Interviewer: The target is a phosphoesterase from a Spirochaetaceae bacterium, possibly just one domain of it: MKIAIISDIHDNVWNLRSVLAVLDDADAMLCCGDLCAPFMVARLVDGFGSRPIHIVFGNNDGDLYRITEAASKFDNVQLHGELFSGRLGGRSFVATHYDTVAAAIDTSKADVVCYGHNHQYALERNANSWVINPGAVMGYTPAGNKEIPVSYVIYDTDLHLAEGRQIGNGNRCGSRPEPLPGPADQASGAHSG

The starting design is a 63-residue minibinder: MEELKKRIRARKSKNGNYVLSLRPGLTVKKFYYDEETGKLVAEVRDGDETVTLEFSEEEIEDL

Backbone model:
Amino acid sequence: MKIAIISDIHDNVWNLRSVLAVLDDADAMLCCGDLCAPFMVARLVDGFGSRPIHIVFGNNDGDLYRITEAASKFDNVQLHGELFSGRLGGRSFVATHYDTVAAAIDTSKADVVCYGHNHQYALERNANSWVINPGAVMGYTPAGNKEIPVSYVIYDTDLHLAEGRQIGNGNRCGSRPEPLPGPADQASGAHSG
Amino acid sequence: MEELKKRIRARKSKNGNYVLSLRPGLTVKKFYYDEETGKLVAEVRDGDETVTLEFSEEEIEDL
Repeated sequence: MKIAIISDIHDNVWNLRSVLAVLDDADAMLCCGDLCAPFMVARLVDGFGSRPIHIVFGNNDGDLYRITEAASKFDNVQLHGELFSGRLGGRSFVATHYDTVAAAIDTSKADVVCYGHNHQYALERNANSWVINPGAVMGYTPAGNKEIPVSYVIYDTDLHLAEGRQIGNGNRCGSRPEPLPGPADQASGAHSG
Repeated sequence: MEELKKRIRARKSKNGNYVLSLRPGLTVKKFYYDEETGKLVAEVRDGDETVTLEFSEEEIEDL
């Protein structure tokens, strides 16, 4: 089965819609946290339908009572607190929001280790285990206060293969980025250093 | 560069979203559609090296 792995949505309903629109081949979802608002649960279901959705909490998932209440309306949504440890499609998973927690996990004990939090896409194989940060659905990183590509990962449990994906829509794939004009004496070369 | 390009698949969804599929160890720093050339342009990092790749419409697969 194919597992869509996402994280760090931060209430970006627009980017979430774009990601969900390209997940038709996924059988289940694992979200590594930072939804953040309770209404994001329904937004996940709107685009993923009745397919299983697994969620761990991130540090910005503040209203846990109302997130839990929202999730209780949907039979296909499972909340795992701050740590998921279980099996999906016959593979062992450990999922946590925090990169520091993921770094302390003995990867030899799981087929897949998933995390998020730092908004840094990473897809790495460590011996027989995958270590995956799907990046941020938000398309933004606080480190440097900048836009980043929207990303997610597809993991195939049958093949034990993971594929990273970066997404854009027609509006985001517009004209080539150009440097902003600086003060009146600046030229494009002023930013090449 | 042609070898790195084989590790990346450019795709388009039914609703017009562009998707880059990457083998492990690669990251995309940014990508955009260049209206002047009619190509998708991707800035891809492989380890310490960053390379710019272009994908023509013929190289874009259906998702």

Which part of the target is in play?

Designer: The site includes a strand running from Ala162 to Gly168 and the following loop, Asn169 to Cys173. Around them lie Ser18, Ala21 and Val22 in helix, Leu123, Trp130 and Tyr152 in strands, and Tyr121 and Pro149 in loops. Every structure and every verdict on binding here comes from computation, with nothing measured. The starting design has no reliable predicted placement on the target.

Interviewer: What does L63F, at the binder's C-terminus, do?

Designer: It is predicted to be helpful, and becomes the best design so far. With Leu63 there was no dependable pose, whereas Phe63 rests against the target's Val22. The larger aromatic side chain may give the binder's tail a better hydrophobic foothold on that helix.

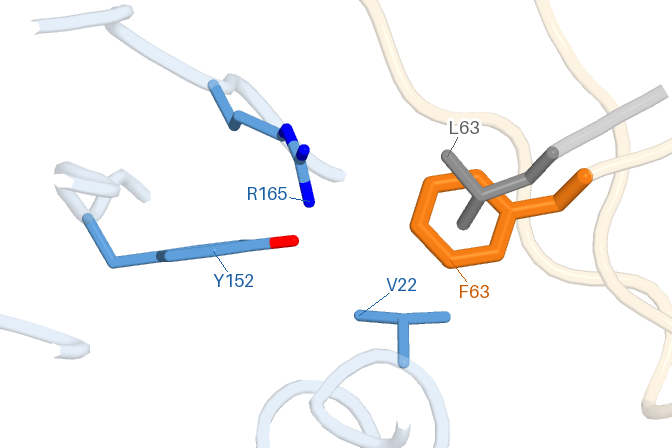
L63F beside the target's Val22, Tyr152 and Arg165, with the old side chain in gray, the new one in orange and target residues in blue. The close-ups each come from a single predicted structure, whose polar contacts are dashed; the discussion ignores those that don't recur across predictions.

Interviewer: Next come K29N and D34V, both in the binder's third strand.

Designer: The pair is predicted to be helpful, and both are kept. Asn29 only grazes the target's Pro149, as the lysine did. Asp34 had no consistent contact, and Val34 just brushes the target's Gly174. The clearer gains lie elsewhere: the binder's Ser21 hydrogen-bonds to the target's Arg165, and its Tyr32 lies against the target's Pro177. The binder may be seated better overall, but neither mutation can be credited alone.

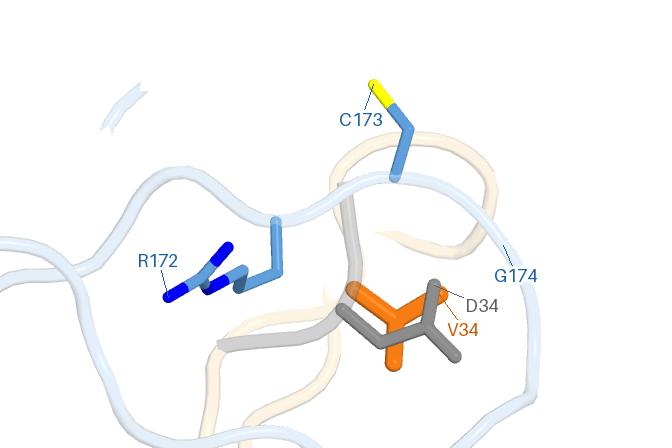
D34V with the target's Arg172, Cys173 and Gly174.

Interviewer: What about Y33F together with V34D, which restores the aspartate?

Designer: That variant is predicted to be harmless, with no real gain, so the best design so far stands. Phe33 settles against the target's Gly170, where Tyr33 had no stable contact, while Asp34 gives up the faint touch on Gly174. The changes could offset each other, or both could matter little.

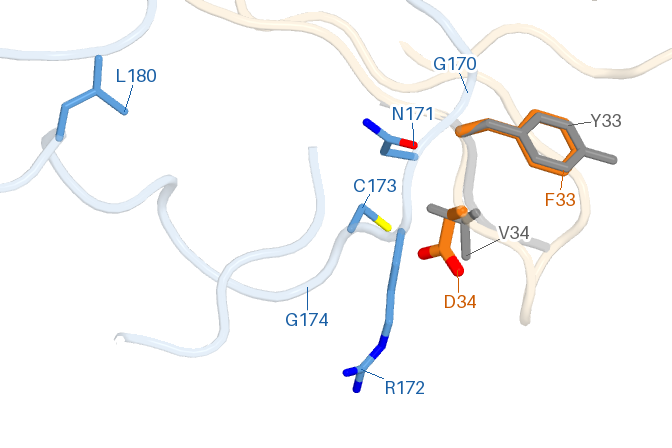
Y33F and V34D along the target's Gly170 to Gly174, with Leu180 also drawn.

Interviewer: And N29R with F63Y?

Designer: Together they are predicted to be harmful, and are dropped. The binder's Asn29 skimmed the target's Pro149 and its Phe63 sat on the target's Val22, but now the pose is uncertain. Tyrosine adds a polar hydroxyl near a hydrophobic contact, and arginine restores a long, positive side chain at position 29. Either could be responsible.

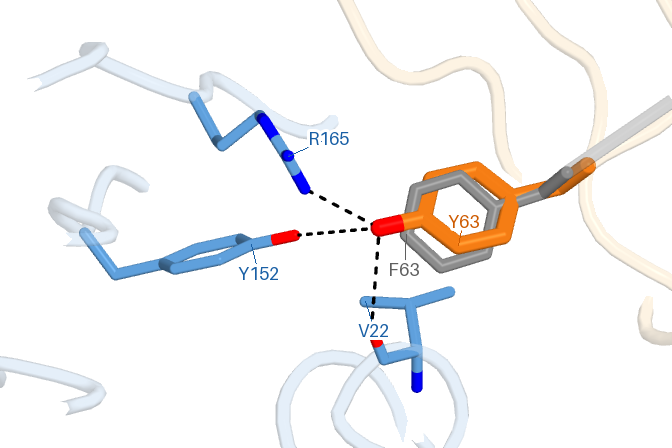
F63Y near the target's Val22, Tyr152 and Arg165.

Interviewer: How does N15L, in a binder loop, fare alongside V34H?

Designer: This combination is predicted to be very harmful, and is set aside. Asn15 had only a glancing contact with the target's Ala21, as did Val34 with Gly174, yet the variant can't be placed reliably. Such light contacts don't explain so large a loss.

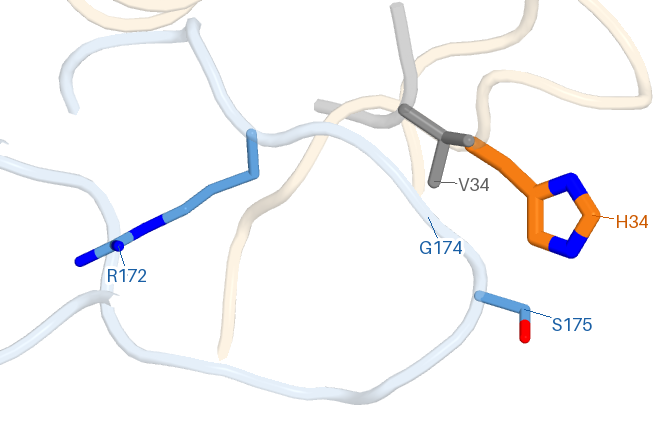
V34H, with the variant laid onto the earlier design's pose, near the target's Arg172, Gly174 and Ser175.

Interviewer: Then there is L26F on its own.

Designer: It is predicted to be harmful, so leucine stays. Both side chains sit in a binder loop and hardly reach the target's Tyr121. The ring gains no new contact, and the contacts don't show why it does worse.

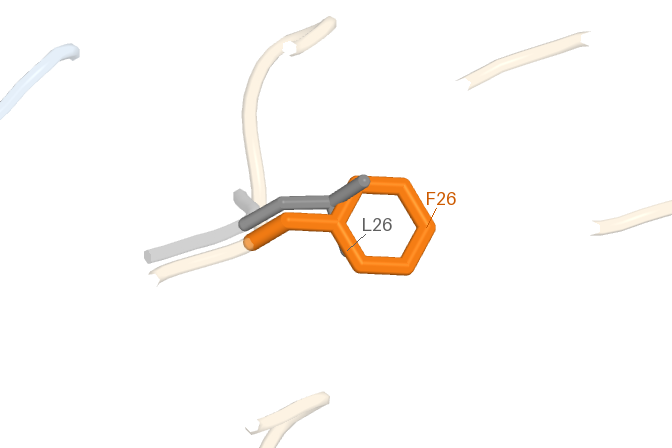
L26F, with no target residue close enough to be drawn.

Interviewer: What happens with V19T, in the binder's second strand?

Designer: That mutation is predicted to be severely harmful, and is rejected. Val19 nestles against the target's Val22 and Arg165, while with Thr19 the pose becomes unreliable. Threonine has nearly the same shape but swaps a methyl for a hydroxyl. The likely lesson is that this spot needs a nonpolar surface, since burying a hydroxyl without a partner is costly.

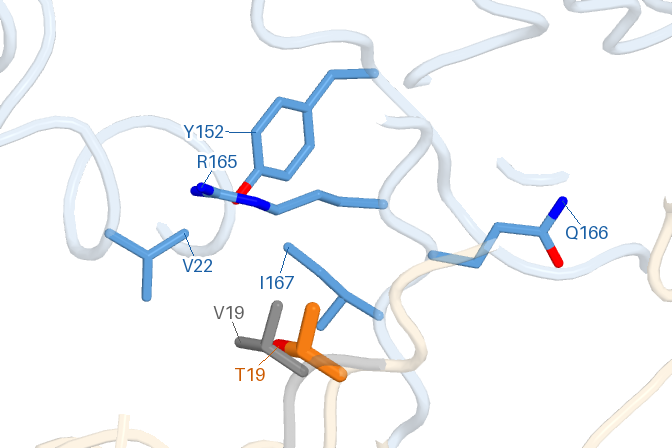
V19T among the target's Val22, Tyr152, Arg165, Gln166 and Ile167.

Interviewer: Take P24V and V28Y.

Designer: They are predicted to be strongly harmful, and neither is retained. The binder's Pro24, in a loop, lay against the target's Leu123 and Trp130, and its Val28, in the third strand, against the target's Gln166. No convincing pose remains. Losing proline could loosen a loop that suits that hydrophobic patch, or tyrosine could be too large beside Gln166.

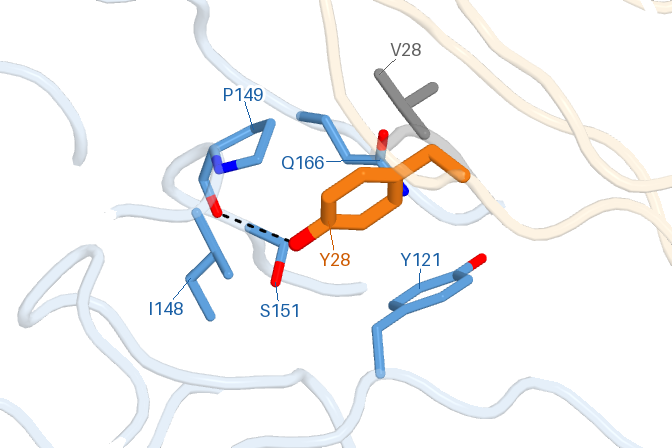
V28Y with the target's Tyr121, Pro149 and Gln166 among the surrounding residues.

Interviewer: What about N15D and L22I?

Designer: These are predicted to be very helpful, giving a new best design so far. Locally, little changes. Asp15 still grazes the target's Ala21. Ile22, in the second strand, keeps leucine's backbone hydrogen bond with the target's Gly164 and its packing against Gln166.

Elsewhere, the binder's Asn17 now packs against the target's Gly168, Val28 makes a hydrogen bond from its backbone to Gln166, and Tyr33 pairs backbone to backbone with Gly170. The binder's Val19, Thr27 and Tyr32 lose their contacts with the target's Arg165, Tyr121 and Pro177, respectively. Isoleucine favors strand conformations and might steady the pairing, but the aspartate's share can't be separated out.

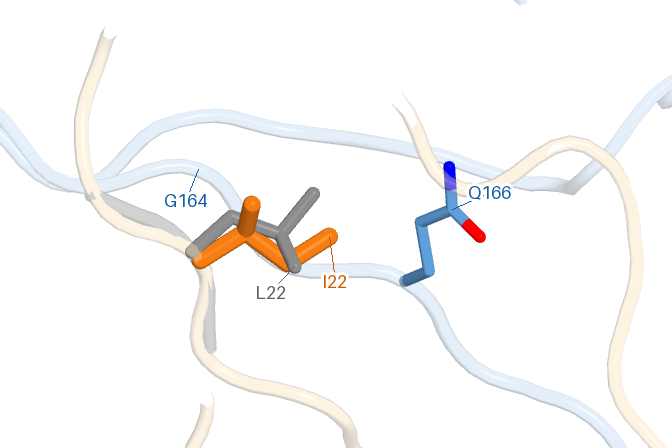
L22I next to the target's Gly164 and Gln166.

Interviewer: How do L20A and K30Q turn out?

Designer: The variant is predicted to be highly harmful, and goes no further. The binder's Leu20, in the second strand, shared a backbone hydrogen bond with the target's Gln166, and its Lys30, in the third, only brushed Pro149. Afterward the placement is uncertain. Alanine can make the same backbone bond, so if it is the cause, it may act through weaker strand preference or lost packing within the binder.

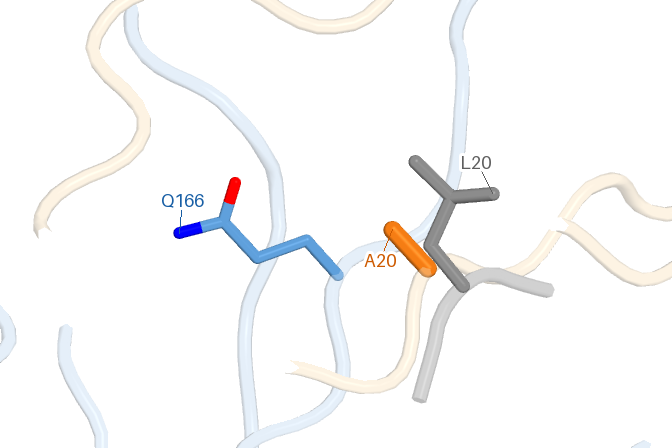
L20A opposite the target's Gln166.

Interviewer: And G16Y with L20Y, both in the second strand?

Designer: They too are predicted to be very harmful, and are discarded. The binder's Gly16 lightly touched the target's Asn169 and its Leu20 paired with Gln166, but the variant has no trustworthy pose. Glycine allows backbone angles that tyrosine doesn't, and either ring might crowd its neighbors.

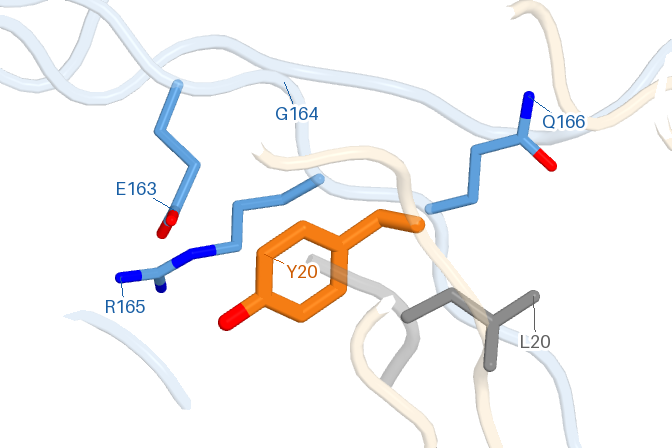
L20Y, with the variant laid onto the earlier design's pose, beside the target's Glu163 to Gln166.

Interviewer: What of Y18R and Y33N?

Designer: Replacing both tyrosines is predicted to be severely harmful, so they stay. The binder's Tyr18 made a backbone hydrogen bond with the target's Gly168 and covered Asn169 and Gly170. Its Tyr33 both bonded to and packed against Gly170. The new variant can't be positioned with confidence. Glycines leave the backbone exposed for flat rings to lie on, which arginine and asparagine may do less well.

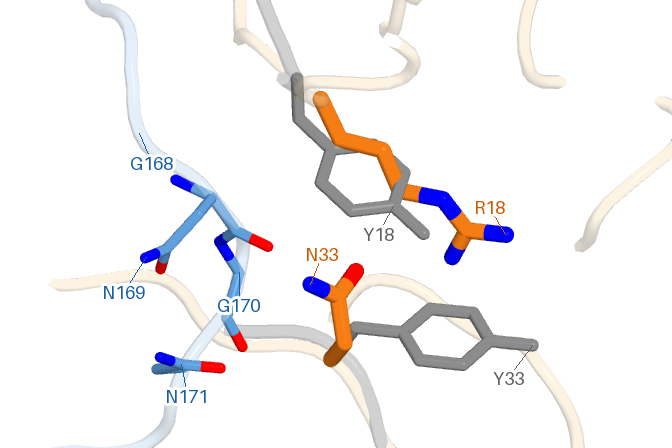
Y18R and Y33N, with the variant laid onto the earlier design's pose, by the target's Gly168 to Asn171.

Interviewer: Next is S13F, in the binder's first strand, with V28H.

Designer: This pair is predicted to be strongly harmful, and isn't adopted. Ser13 scarcely met the target's Val22, while Val28 packed against the target's Gln166 and hydrogen-bonded to it through its backbone. The pose is now unreliable. A ring at position 28 again accompanies a large loss, suggesting limited room, though each time another mutation comes with it.

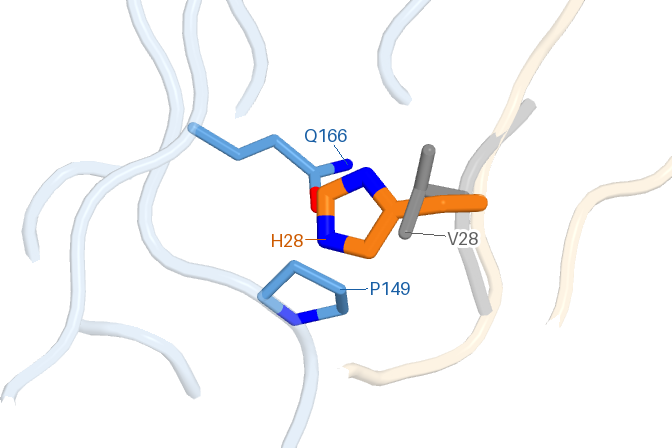
V28H, with the variant laid onto the earlier design's pose, near the target's Pro149 and Gln166.

Interviewer: How about Y18H with L20A?

Designer: That is predicted to be very harmful, and the best design so far is unchanged. The original residues paired with the target's Gly168 and Gln166, with Tyr18 also covering Asn169 and Gly170, and the variant has no dependable pose. Histidine offers a smaller, more polar ring, and alanine may weaken the strand. L20A has now been part of two large losses, but never alone.

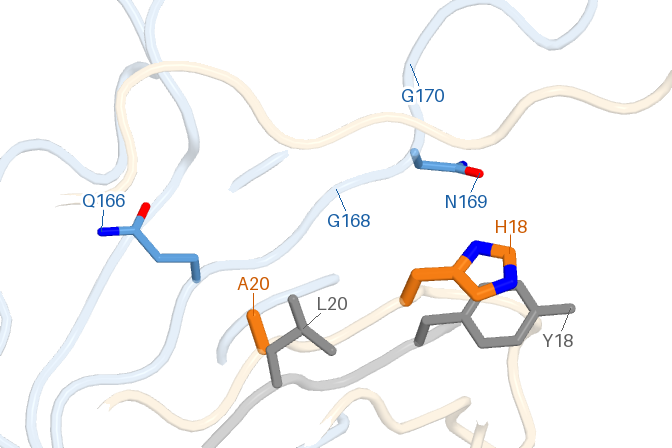
Y18H and L20A with the target's Gln166, Gly168, Asn169 and Gly170.

Interviewer: What do K30N and T37K do?

Designer: They are predicted to be helpful, and both carry forward. Where Lys30 only skimmed the target's Pro149, Asn30 packs against the target's Cys173 and hydrogen-bonds to its backbone, a job that suits a short amide. Position 37, in a binder loop, has no stable target contact before or after. The binder's Glu43 also gains a salt bridge with the target's Arg172, while Tyr33 loses its packing on Gly170. The contacts point toward Asn30, though an indirect effect of Lys37 remains possible.

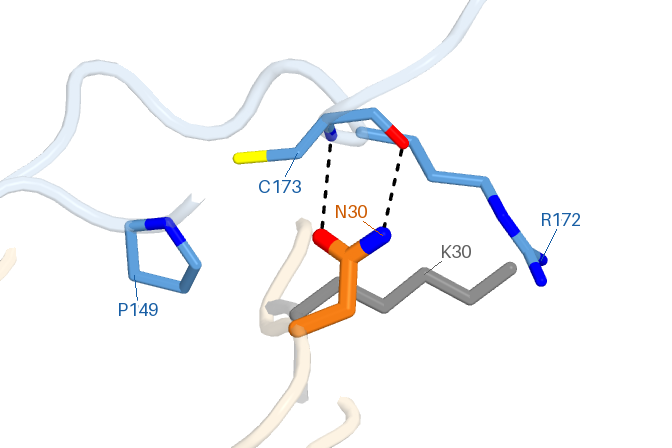
K30N with the target's Pro149, Arg172 and Cys173.

Interviewer: And F31P, in the third strand?

Designer: It is predicted to be severely harmful, so phenylalanine stays. The binder's Phe31 lies against the target's Pro149, Gln166, Ile167 and Gly168, and with proline no reliable pose is found. Proline removes that broad ring and lacks the backbone NH used in sheet pairing, so it probably damages both the interface and the binder's own strand.

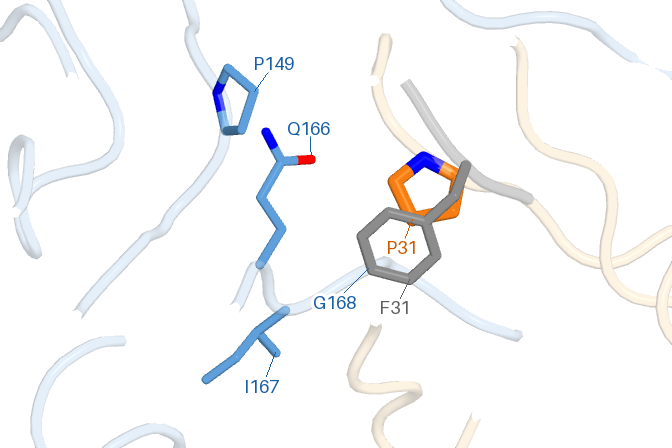
F31P against the target's Pro149, Gln166, Ile167 and Gly168.

Interviewer: Which design comes out best overall?

Designer: The one carrying N15D, L22I, K29N, K30N, D34V, T37K and L63F. It is predicted to be far better than the start, with a confidently modelled interface: MEELKKRIRARKSKDGNYVLSIRPGLTVNNFYYVEEKGKLVAEVRDGDETVTLEFSEEEIEDF

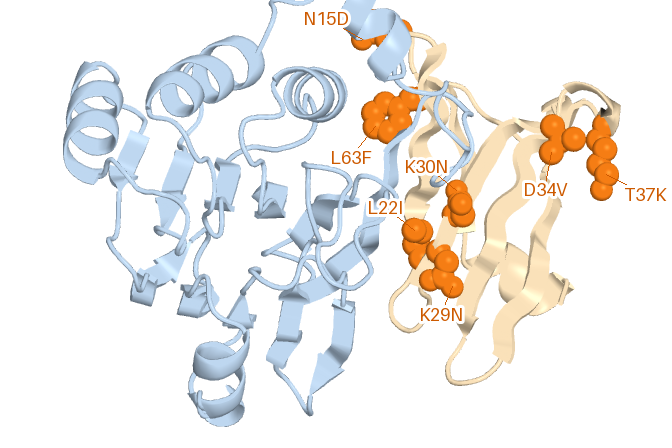
The whole final complex, with the target in pale blue, the binder in pale orange and the side chains that differ from the start as orange spheres.

Interviewer: So what does this target want from a binder?

Designer: The predictions favor a strand that pairs with the target's own. The binder's Tyr18, Leu20 and Ile22 make backbone hydrogen bonds with the target's Gly168, Gln166 and Gly164, and its Tyr33 adds another with Gly170. Aromatic or branched hydrophobic side chains seem to suit these positions.

Around that pairing, they favor nonpolar packing: the binder's Val19 on the target's Ile167, Phe31 across Pro149 and Gln166 to Gly168, Phe63 on Val22, Pro24 on Leu123 and Trp130, and a compact Val28 on Gln166. Polar groups belong where they have partners, as with the binder's Ser21 at the target's Glu163 and Arg165, Asn30 at the Cys173 backbone, and Glu43 at Arg172. The binder's Arg11 remains near the target's Arg165, a possible repulsion that no variant tests.

The clearest things to avoid in the binder are a hydroxyl at position 19, proline at 31 and, less severely, phenylalanine at 26. On the weaker evidence of paired mutations, the predictions also disfavor rings at 28, alanine or tyrosine at 20, and giving up the tyrosine at 18.